# Designing a minibinder for ribosomal protein bL9

The target is bL9, a protein of the large ribosomal subunit in Helicobacter pylori.

Target sequence: MKILLLEDVKNLGKAGEVCEVKDGYGNNFLIANQKAKLATNEVINKYKAEAKKKAEKEALEKAQKLQMVETLQTITLTIHKKVGANGSLFGAITKEEITERLKEQHASLDLDKKDIELKHPIKSTGIYEIEVKLGSGVVGTFKIDVVAE

The site combines a helical stretch bearing the aromatic Tyr25 and Phe29, along with Gly24, Asn28 and Asn33, and loops bearing Lys10, Asn11, Lys22 and Lys35. All structures and binding outcomes here come from computation, not measurement.

The starting binder has 93 residues in three helices: SARLRAAIRAELDLLDRIFTVFGRLRERAERRGDPRFPGPALRFVQGIPRRMAEQLGLEDDPDETDDERARRIRAAMREYGAAFRRFLRAVLQ

This is the structural model for those sequences.
């Protein structure tokens, strides 16, 4: 019998492959446990249509994330902070503060503090490059310019 | 390789024999209304392919040759053949 795999099956095939198996294994294990369906034209076409739609959605989402990377590269977020006698900031800049200032100056960017990668709070003036995790392995950066008040 | 393909074919033939017999036993128990079936016996038989996959690994080993893989398949088949015979003796009494 010909079956369409719904999941990877070791030594048989990958999800989405049509395989030929004997009826005992096919009916009483693969189909019975929802690991496969009988490979009719209707079943194959439905699976391919759903897989294509999912792939197109994922490609669109990734394209939107890559557009965000380009947008972030154009951004310099200016933060004014008081400095002490030694040149250090009176208060360190945290990713919470960066998120808040980003929302104030660039409200169209829907970024959460958890998406911002900041290993150490920023304690001095200067230009810093901030990493943003956008999902699906996509990483963007934007700049902050910490200036003395 | 030809040896690996032959081992995989033999594995699929063994799985077919096992699940053909299981299907016949299930149908018989259903006709009789046997409340003990499929019980623990079903879980054992349904677990045979998973246990075979665990012995072969879930992922390809890039350092494993086709001959080494064929031998692992043949070894697993002997174990599951013996386990299935023990199951049949317990079910058929």

Its first helix makes most of the contacts, with Leu12, Leu15 and Phe19 gathered around the target's Tyr25. Each design applies replacements to the incumbent, the best binder so far, and is compared with it.

## Pro49 to Glu and Met52 to Asp

This design is predicted to bind far worse. In the binder's second helix, Pro49 rests against the target's Phe29, while Met52 makes no consistent contact. Putting acids near an aromatic surface may be costly, but the variant has no reliable placement to inspect.

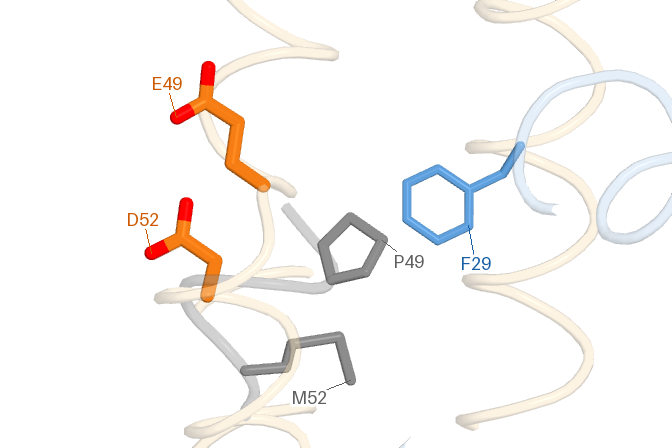
Pro49 to Glu and Met52 to Asp near the target's Phe29, overlaid on the incumbent's pose, with old side chains gray, new ones orange and target residues blue. In every panel, a dashed line is a polar contact in that particular model; the description keeps to bonds found in a majority of the models.

## Leu12 to Tyr and Ile73 to Glu

The calculation strongly disfavors this pair. The binder's Leu12 lies against the target's Tyr25, and Ile73, in the third helix, grazes the target's Asn11. Tyrosine adds bulk and glutamate puts charge in a hydrophobic position. Either could explain why no dependable complex emerges.

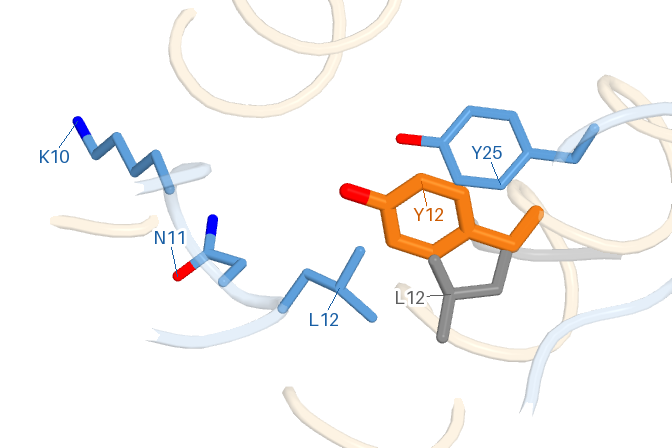
Leu12 to Tyr in the binder, with the target's Lys10, Asn11, Leu12 and Tyr25.

## Met52 to Lys and Arg69 to Tyr

Predicted binding is much worse. The binder's Arg69 sits close to the target's Lys10, so tyrosine might relieve a repulsion, but Lys52 brings a new positive charge to a lysine-rich site. The binder's position becomes uncertain, leaving the cause unresolved.

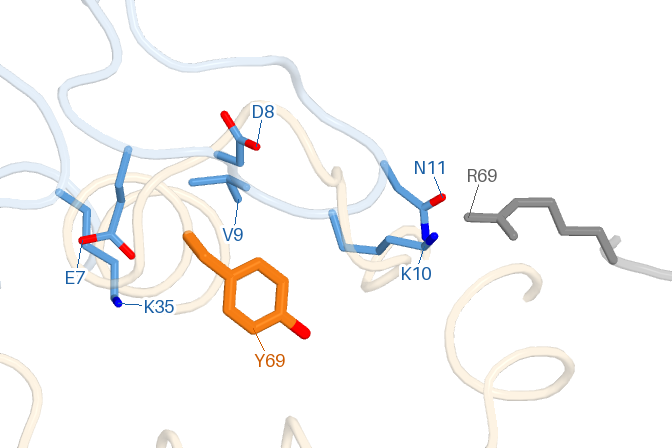
Arg69 to Tyr, overlaid on the incumbent's pose, near target residues including Asp8, Lys10 and Asn11.

## Leu15 to Ile and Pro49 to Val

These replacements are heavily disfavored by the calculation. The original residues contact the target's Tyr25 and Phe29, respectively. Both newcomers remain hydrophobic but branch close to the backbone, which may spoil the fit. No trustworthy binding arrangement is found.

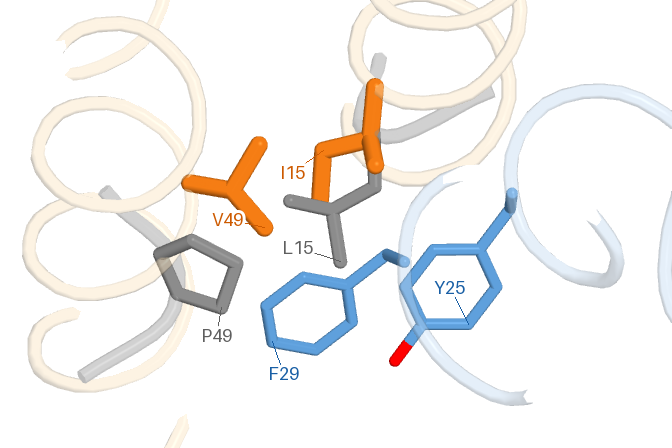
Leu15 to Ile and Pro49 to Val beside the target's Tyr25 and Phe29.

## Phe19 to Tyr, Arg26 to His and Gln46 to Glu

The design is predicted to bind far worse. The binder's Phe19 nestles among the target's Tyr25, Asn28 and Phe29, its Arg26 hydrogen-bonds to that asparagine, and its Gln46 brushes the target's Asn33. An added hydroxyl or the shorter histidine could disturb this cluster, though the variant's placement is too uncertain to tell.

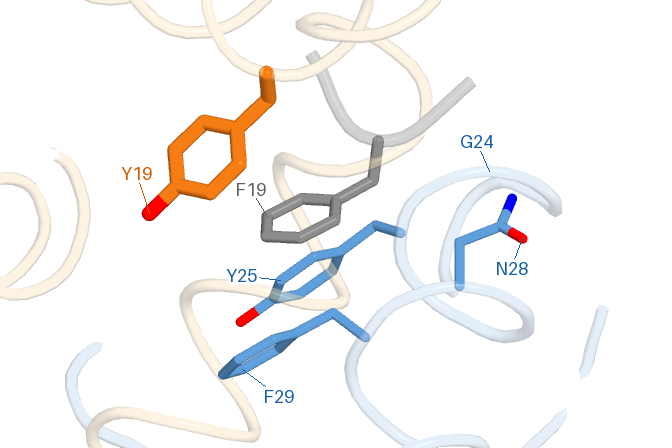
Phe19 to Tyr, overlaid on the incumbent's pose, with the target's Gly24, Tyr25, Asn28 and Phe29.

## Val45 to Thr and Pro49 to Ala

This design is predicted to bind better and becomes the incumbent. Ala49 keeps proline's contact with the target's Phe29, and Thr45 lightly touches the target's Phe29 and Asn33, where valine had no regular partner.

The binder also shifts. Its Ile48 and Met52 now meet the target's Phe29 and its Gln55 reaches the target's Lys10, while its Asp60 loses a salt bridge to that lysine. Removing a mid-helix proline may let the second helix settle closer, although threonine could contribute too.

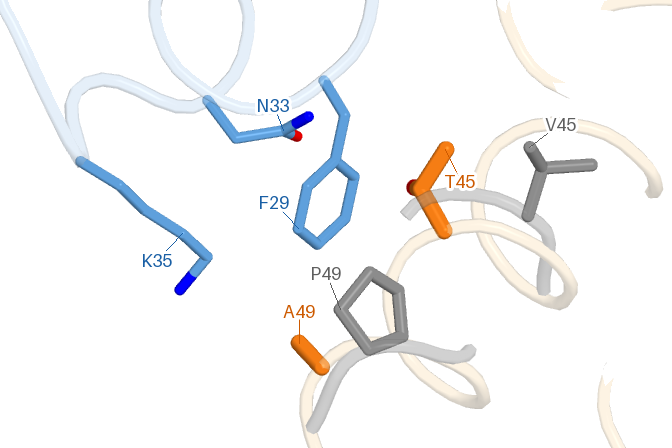
Pro49 to Ala and Val45 to Thr near the target's Phe29, Asn33 and Lys35, with the earlier binder superimposed on the new pose.

## Arg26 to Lys and Ala49 to Glu

The calculation strongly disfavors these replacements. Lysine keeps the charge of the binder's Arg26 but may not reproduce its hydrogen bond to the target's Asn28. Glutamate introduces charge where Ala49 meets the target's Phe29. Without a reliable complex, neither can be singled out.

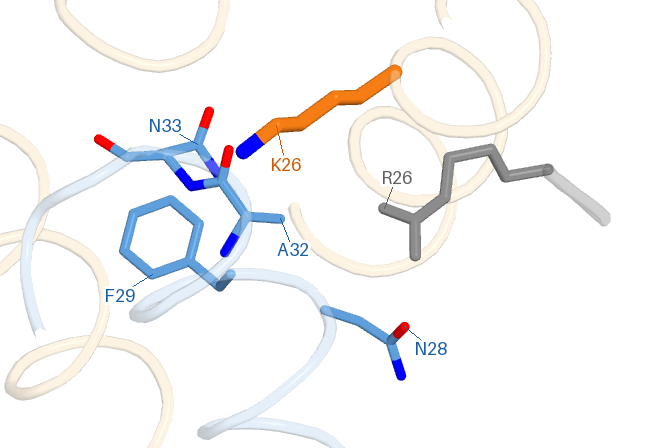
Arg26 to Lys, overlaid on the incumbent's pose, with the target's Asn28, Phe29, Ala32 and Asn33.

## Phe19 to Gln and Met52 to Thr

Binding is predicted to be far worse. The binder's Phe19 and Met52 both contact the target's Tyr25 and Phe29, and the methionine also reaches the target's Lys10. Smaller, polar side chains probably cover the rings poorly, and the binder no longer finds a well-defined position.

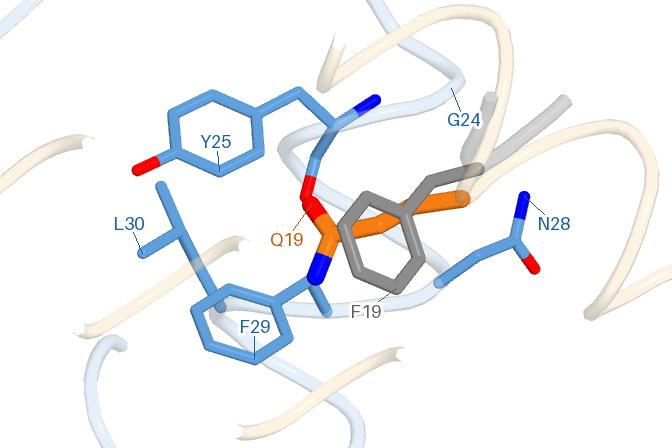
Phe19 to Gln, overlaid on the incumbent's pose, among target residues including Tyr25, Asn28 and Phe29.

## Met52 to Asp and Ala83 to Ile

Predicted binding is about the same, so the incumbent stays. Asp52 gives up methionine's contacts with the target's Tyr25 and Phe29 but forms a salt bridge to the target's Lys10, which the binder's Glu11 now also leans against. Position 83 stays off the interface. The charge pair may roughly offset the lost hydrophobic contact.

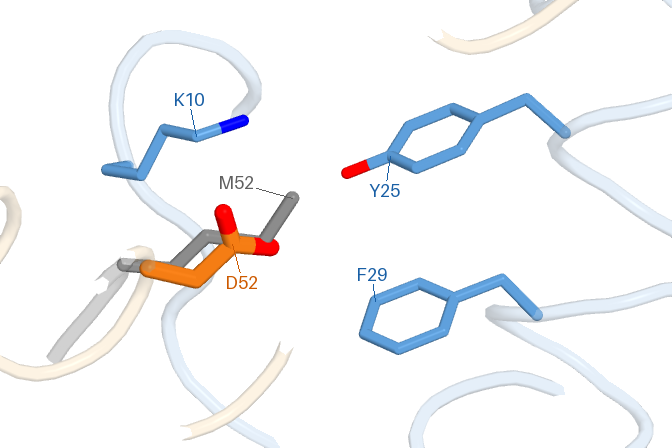
Met52 to Asp with the target's Lys10, Tyr25 and Phe29.

## Gly47 to Ser, Met52 to Asp and Gly81 to Glu

The calculation favors this design, and all three replacements carry forward. Asp52 again trades the aromatic contacts for a salt bridge to the target's Lys10, and the binder's Ile73 settles against the target's Asn11.

Neither position 47 nor 81 engages the target. Glycine is flexible and a poor helix former, so replacing it may steady the second and third helices. That could explain the difference from the previous design, though the contacts cannot establish it.

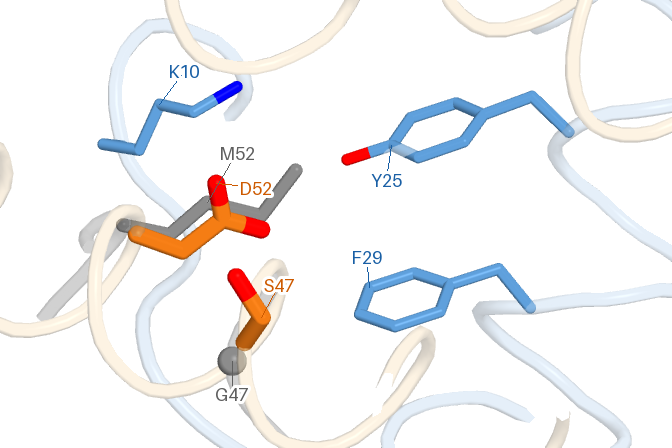
Met52 to Asp and Gly47 to Ser, with the target's Lys10, Tyr25 and Phe29.

## Glu11 to Arg and Phe22 to Gln

This pair is predicted to bind much worse. The binder's Glu11 forms a salt bridge to the target's Lys10 and a hydrogen bond to the target's Asn11, whereas arginine only skims those residues and nearby Tyr25. Position 22 grazes the target's Asn28 both before and after.

The binder's Asp52 and Gln55 also lose hold of the lysine, although Thr45 gains contact with the target's Phe29. Charge reversal beside the lysine is the likeliest cause, but losing Phe22 could also weaken the fold.

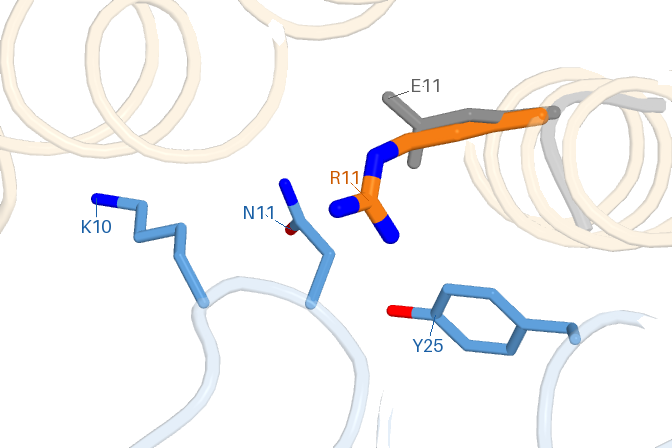
Glu11 to Arg beside the target's Lys10, Asn11 and Tyr25.

## Leu15 to Ile and Ala49 to Pro

The calculation comes down heavily against this design. Isoleucine again reshapes a contact with the target's Tyr25, while proline returns where Ala49 now only brushes the target's Phe29 and Lys35. Altered packing or helix distortion could each explain the lack of a dependable complex.

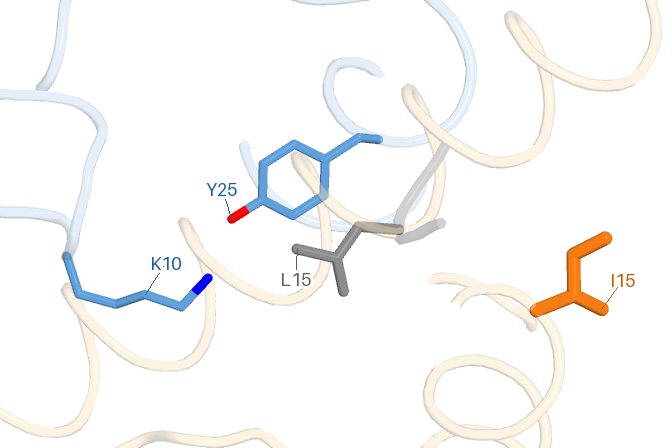
Leu15 to Ile, overlaid on the incumbent's pose, with the target's Lys10 and Tyr25.

## Thr45 to Ile and Ala49 to Glu

This design is predicted to bind better and takes over as the incumbent. Both old side chains made only glancing contacts. Ile45 now presses against the target's Phe29, while Glu49 lies along the target's Phe29 and Lys35 and forms a salt bridge with the lysine.

Glutamate plausibly suits this boundary because its carbon chain can cover the ring while its tip reaches the charge. It also appeared in two strongly disfavored designs, so any benefit seems to depend on the accompanying residues.

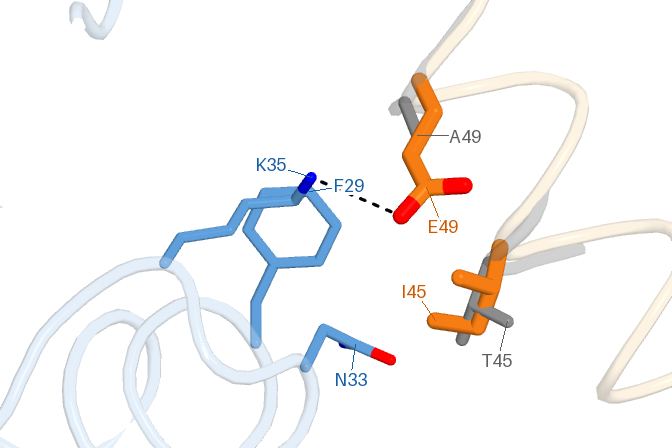
Ala49 to Glu and Thr45 to Ile with the target's Phe29, Asn33 and Lys35.

## Glu49 to Pro and Asp67 to Glu

Predicted binding becomes far worse, and the binder's placement is uncertain. Proline cannot keep the salt bridge to the target's Lys35 and may bend the second helix. It is the stronger suspect, since the binder's Asp67 has no regular target contact and its replacement preserves the charge.

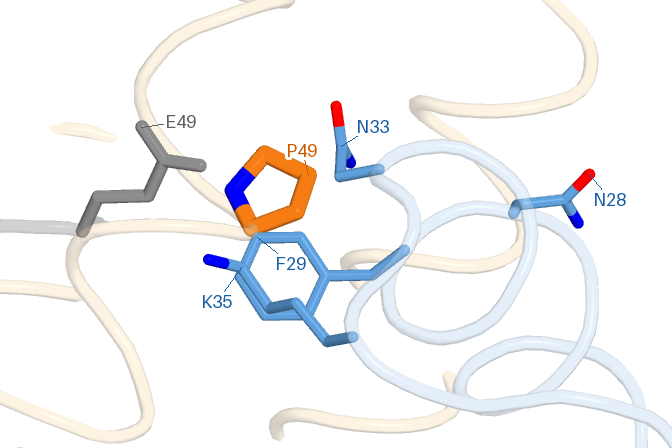
Glu49 to Pro, overlaid on the incumbent's pose, with the target's Asn28, Phe29, Asn33 and Lys35.

## Arg26 to Lys, Ala75 to Arg and Val91 to Ala

The calculation finds little difference, and the incumbent remains. Lys26 loses arginine's hydrogen bond to the target's Asn28, while positions 75 and 91 in the third helix stay clear of the target. That bond therefore appears dispensable in this setting.

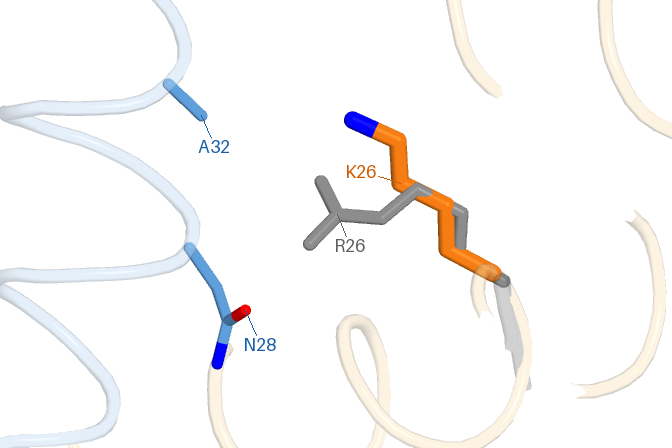
Arg26 to Lys near the target's Asn28 and Ala32.

## Gln55 to Asn and Ala82 to Arg

This design is strongly disfavored by the calculation and yields no reliable complex. The binder's Gln55 rests against the target's Lys10, while Ala82 lies off the interface. Asparagine keeps the amide but is one carbon shorter and less suited to helices, so it may fall short of the lysine.

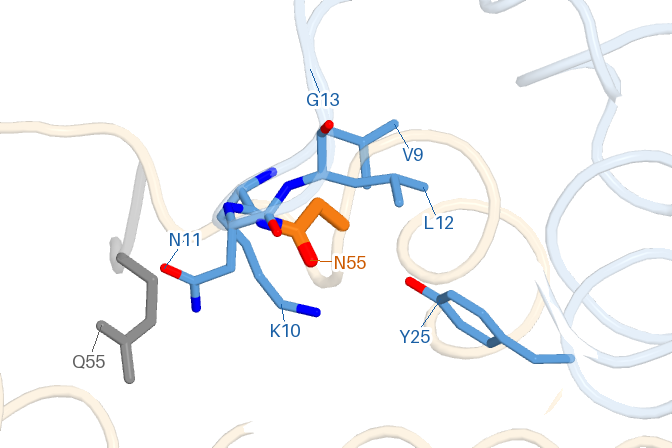
Gln55 to Asn, overlaid on the incumbent's pose, near target residues including Lys10, Asn11 and Tyr25.

## Glu30 to Ala and Gln55 to Asn

Here too, the binder is predicted to bind far worse and cannot be placed with confidence. Its Glu30, in the first helix, has no consistent target partner. Two losses sharing Asn55 point toward the contact with the target's Lys10, although the replacement is never tested alone.

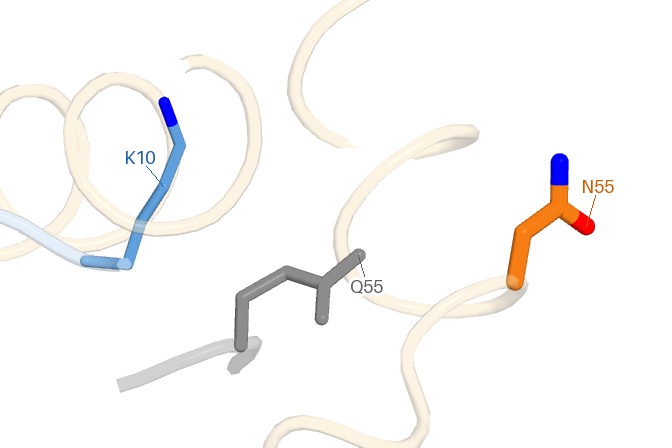
Gln55 to Asn, overlaid on the incumbent's pose, beside the target's Lys10.

## Asp16 to Ser, Phe19 to Trp and Gln55 to Glu

The calculation strongly disfavors this combination. The binder's Asp16 touches the target's Lys22 and hydrogen-bonds to the target backbone at Gly24 and Tyr25, which serine may be too short to do. Tryptophan may crowd the space that Phe19 fills. Glu55 could in principle pair with the target's Lys10, but there is no dependable structure to show whether it does.

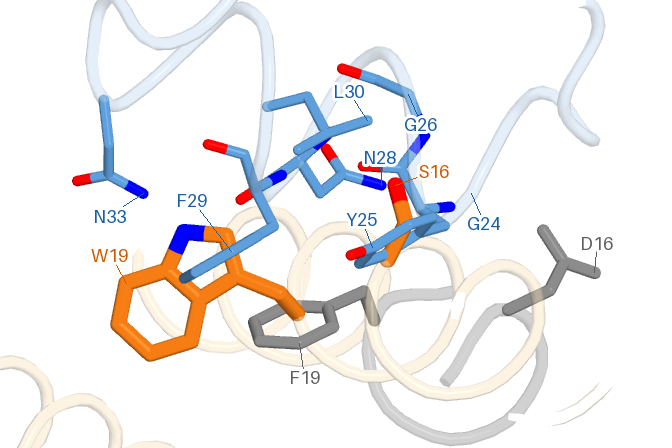
Phe19 to Trp and Asp16 to Ser, overlaid on the incumbent's pose, with target residues including Gly24, Tyr25, Asn28 and Phe29.

## The final design

The best design is the one that introduces Thr45 to Ile and Ala49 to Glu: SARLRAAIRAELDLLDRIFTVFGRLRERAERRGDPRFPGPALRFIQSIERRDAEQLGLEDDPDETDDERARRIRAAMREYEAAFRRFLRAVLQ

It is predicted to bind far better than the starting binder, with a confidently modelled interface. Its net replacements are Val45 to Ile, Gly47 to Ser, Pro49 to Glu, Met52 to Asp and Gly81 to Glu. These include the very pair disfavored in the first design, a reminder of how much the surrounding sequence matters.

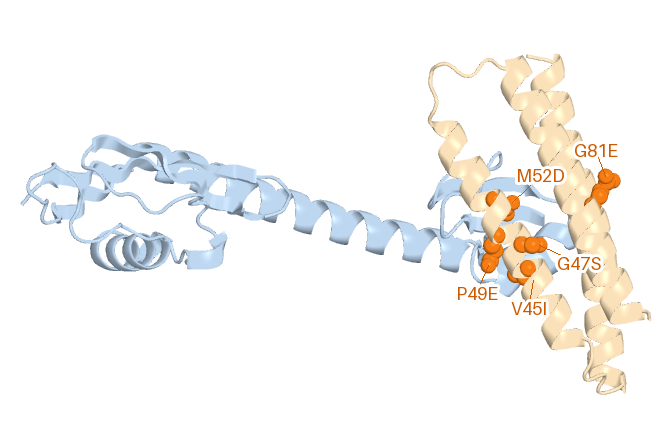
The final complex, with the target pale blue, the binder pale orange and side chains that differ from the start as orange spheres.

## What this target wants from a binder

The predictions favor hydrophobic cover for the target's two aromatic rings. The binder's Leu12, Leu15 and Phe19 surround the target's Tyr25, while its Phe19, Ile45 and Ile48 cover the target's Phe29. Shape seems to matter, since every design altering position 12, 15 or 19 is disfavored, though always with other replacements present.

Around that patch, the predictions favor acids facing the target's lysines: Glu11 and Asp52 for Lys10, Asp13 for Lys22, and Glu49 for Lys35. The binder's Asp16 supplies hydrogen bonds to the target backbone, and its Gln55, Leu56 and Glu59 flank the target's Lys10. The target's Asn11 takes hydrogen bonds from the binder's Glu11, Glu59 and Arg69, with Ile8 and Ile73 alongside.

The calculations argue against a positive charge at binder position 11, a shorter side chain at 55 and a return to proline at 49. They lean toward replacing the helical glycines at 47 and 81, and they favor Glu49 and Asp52 only once other replacements have remodelled the second helix.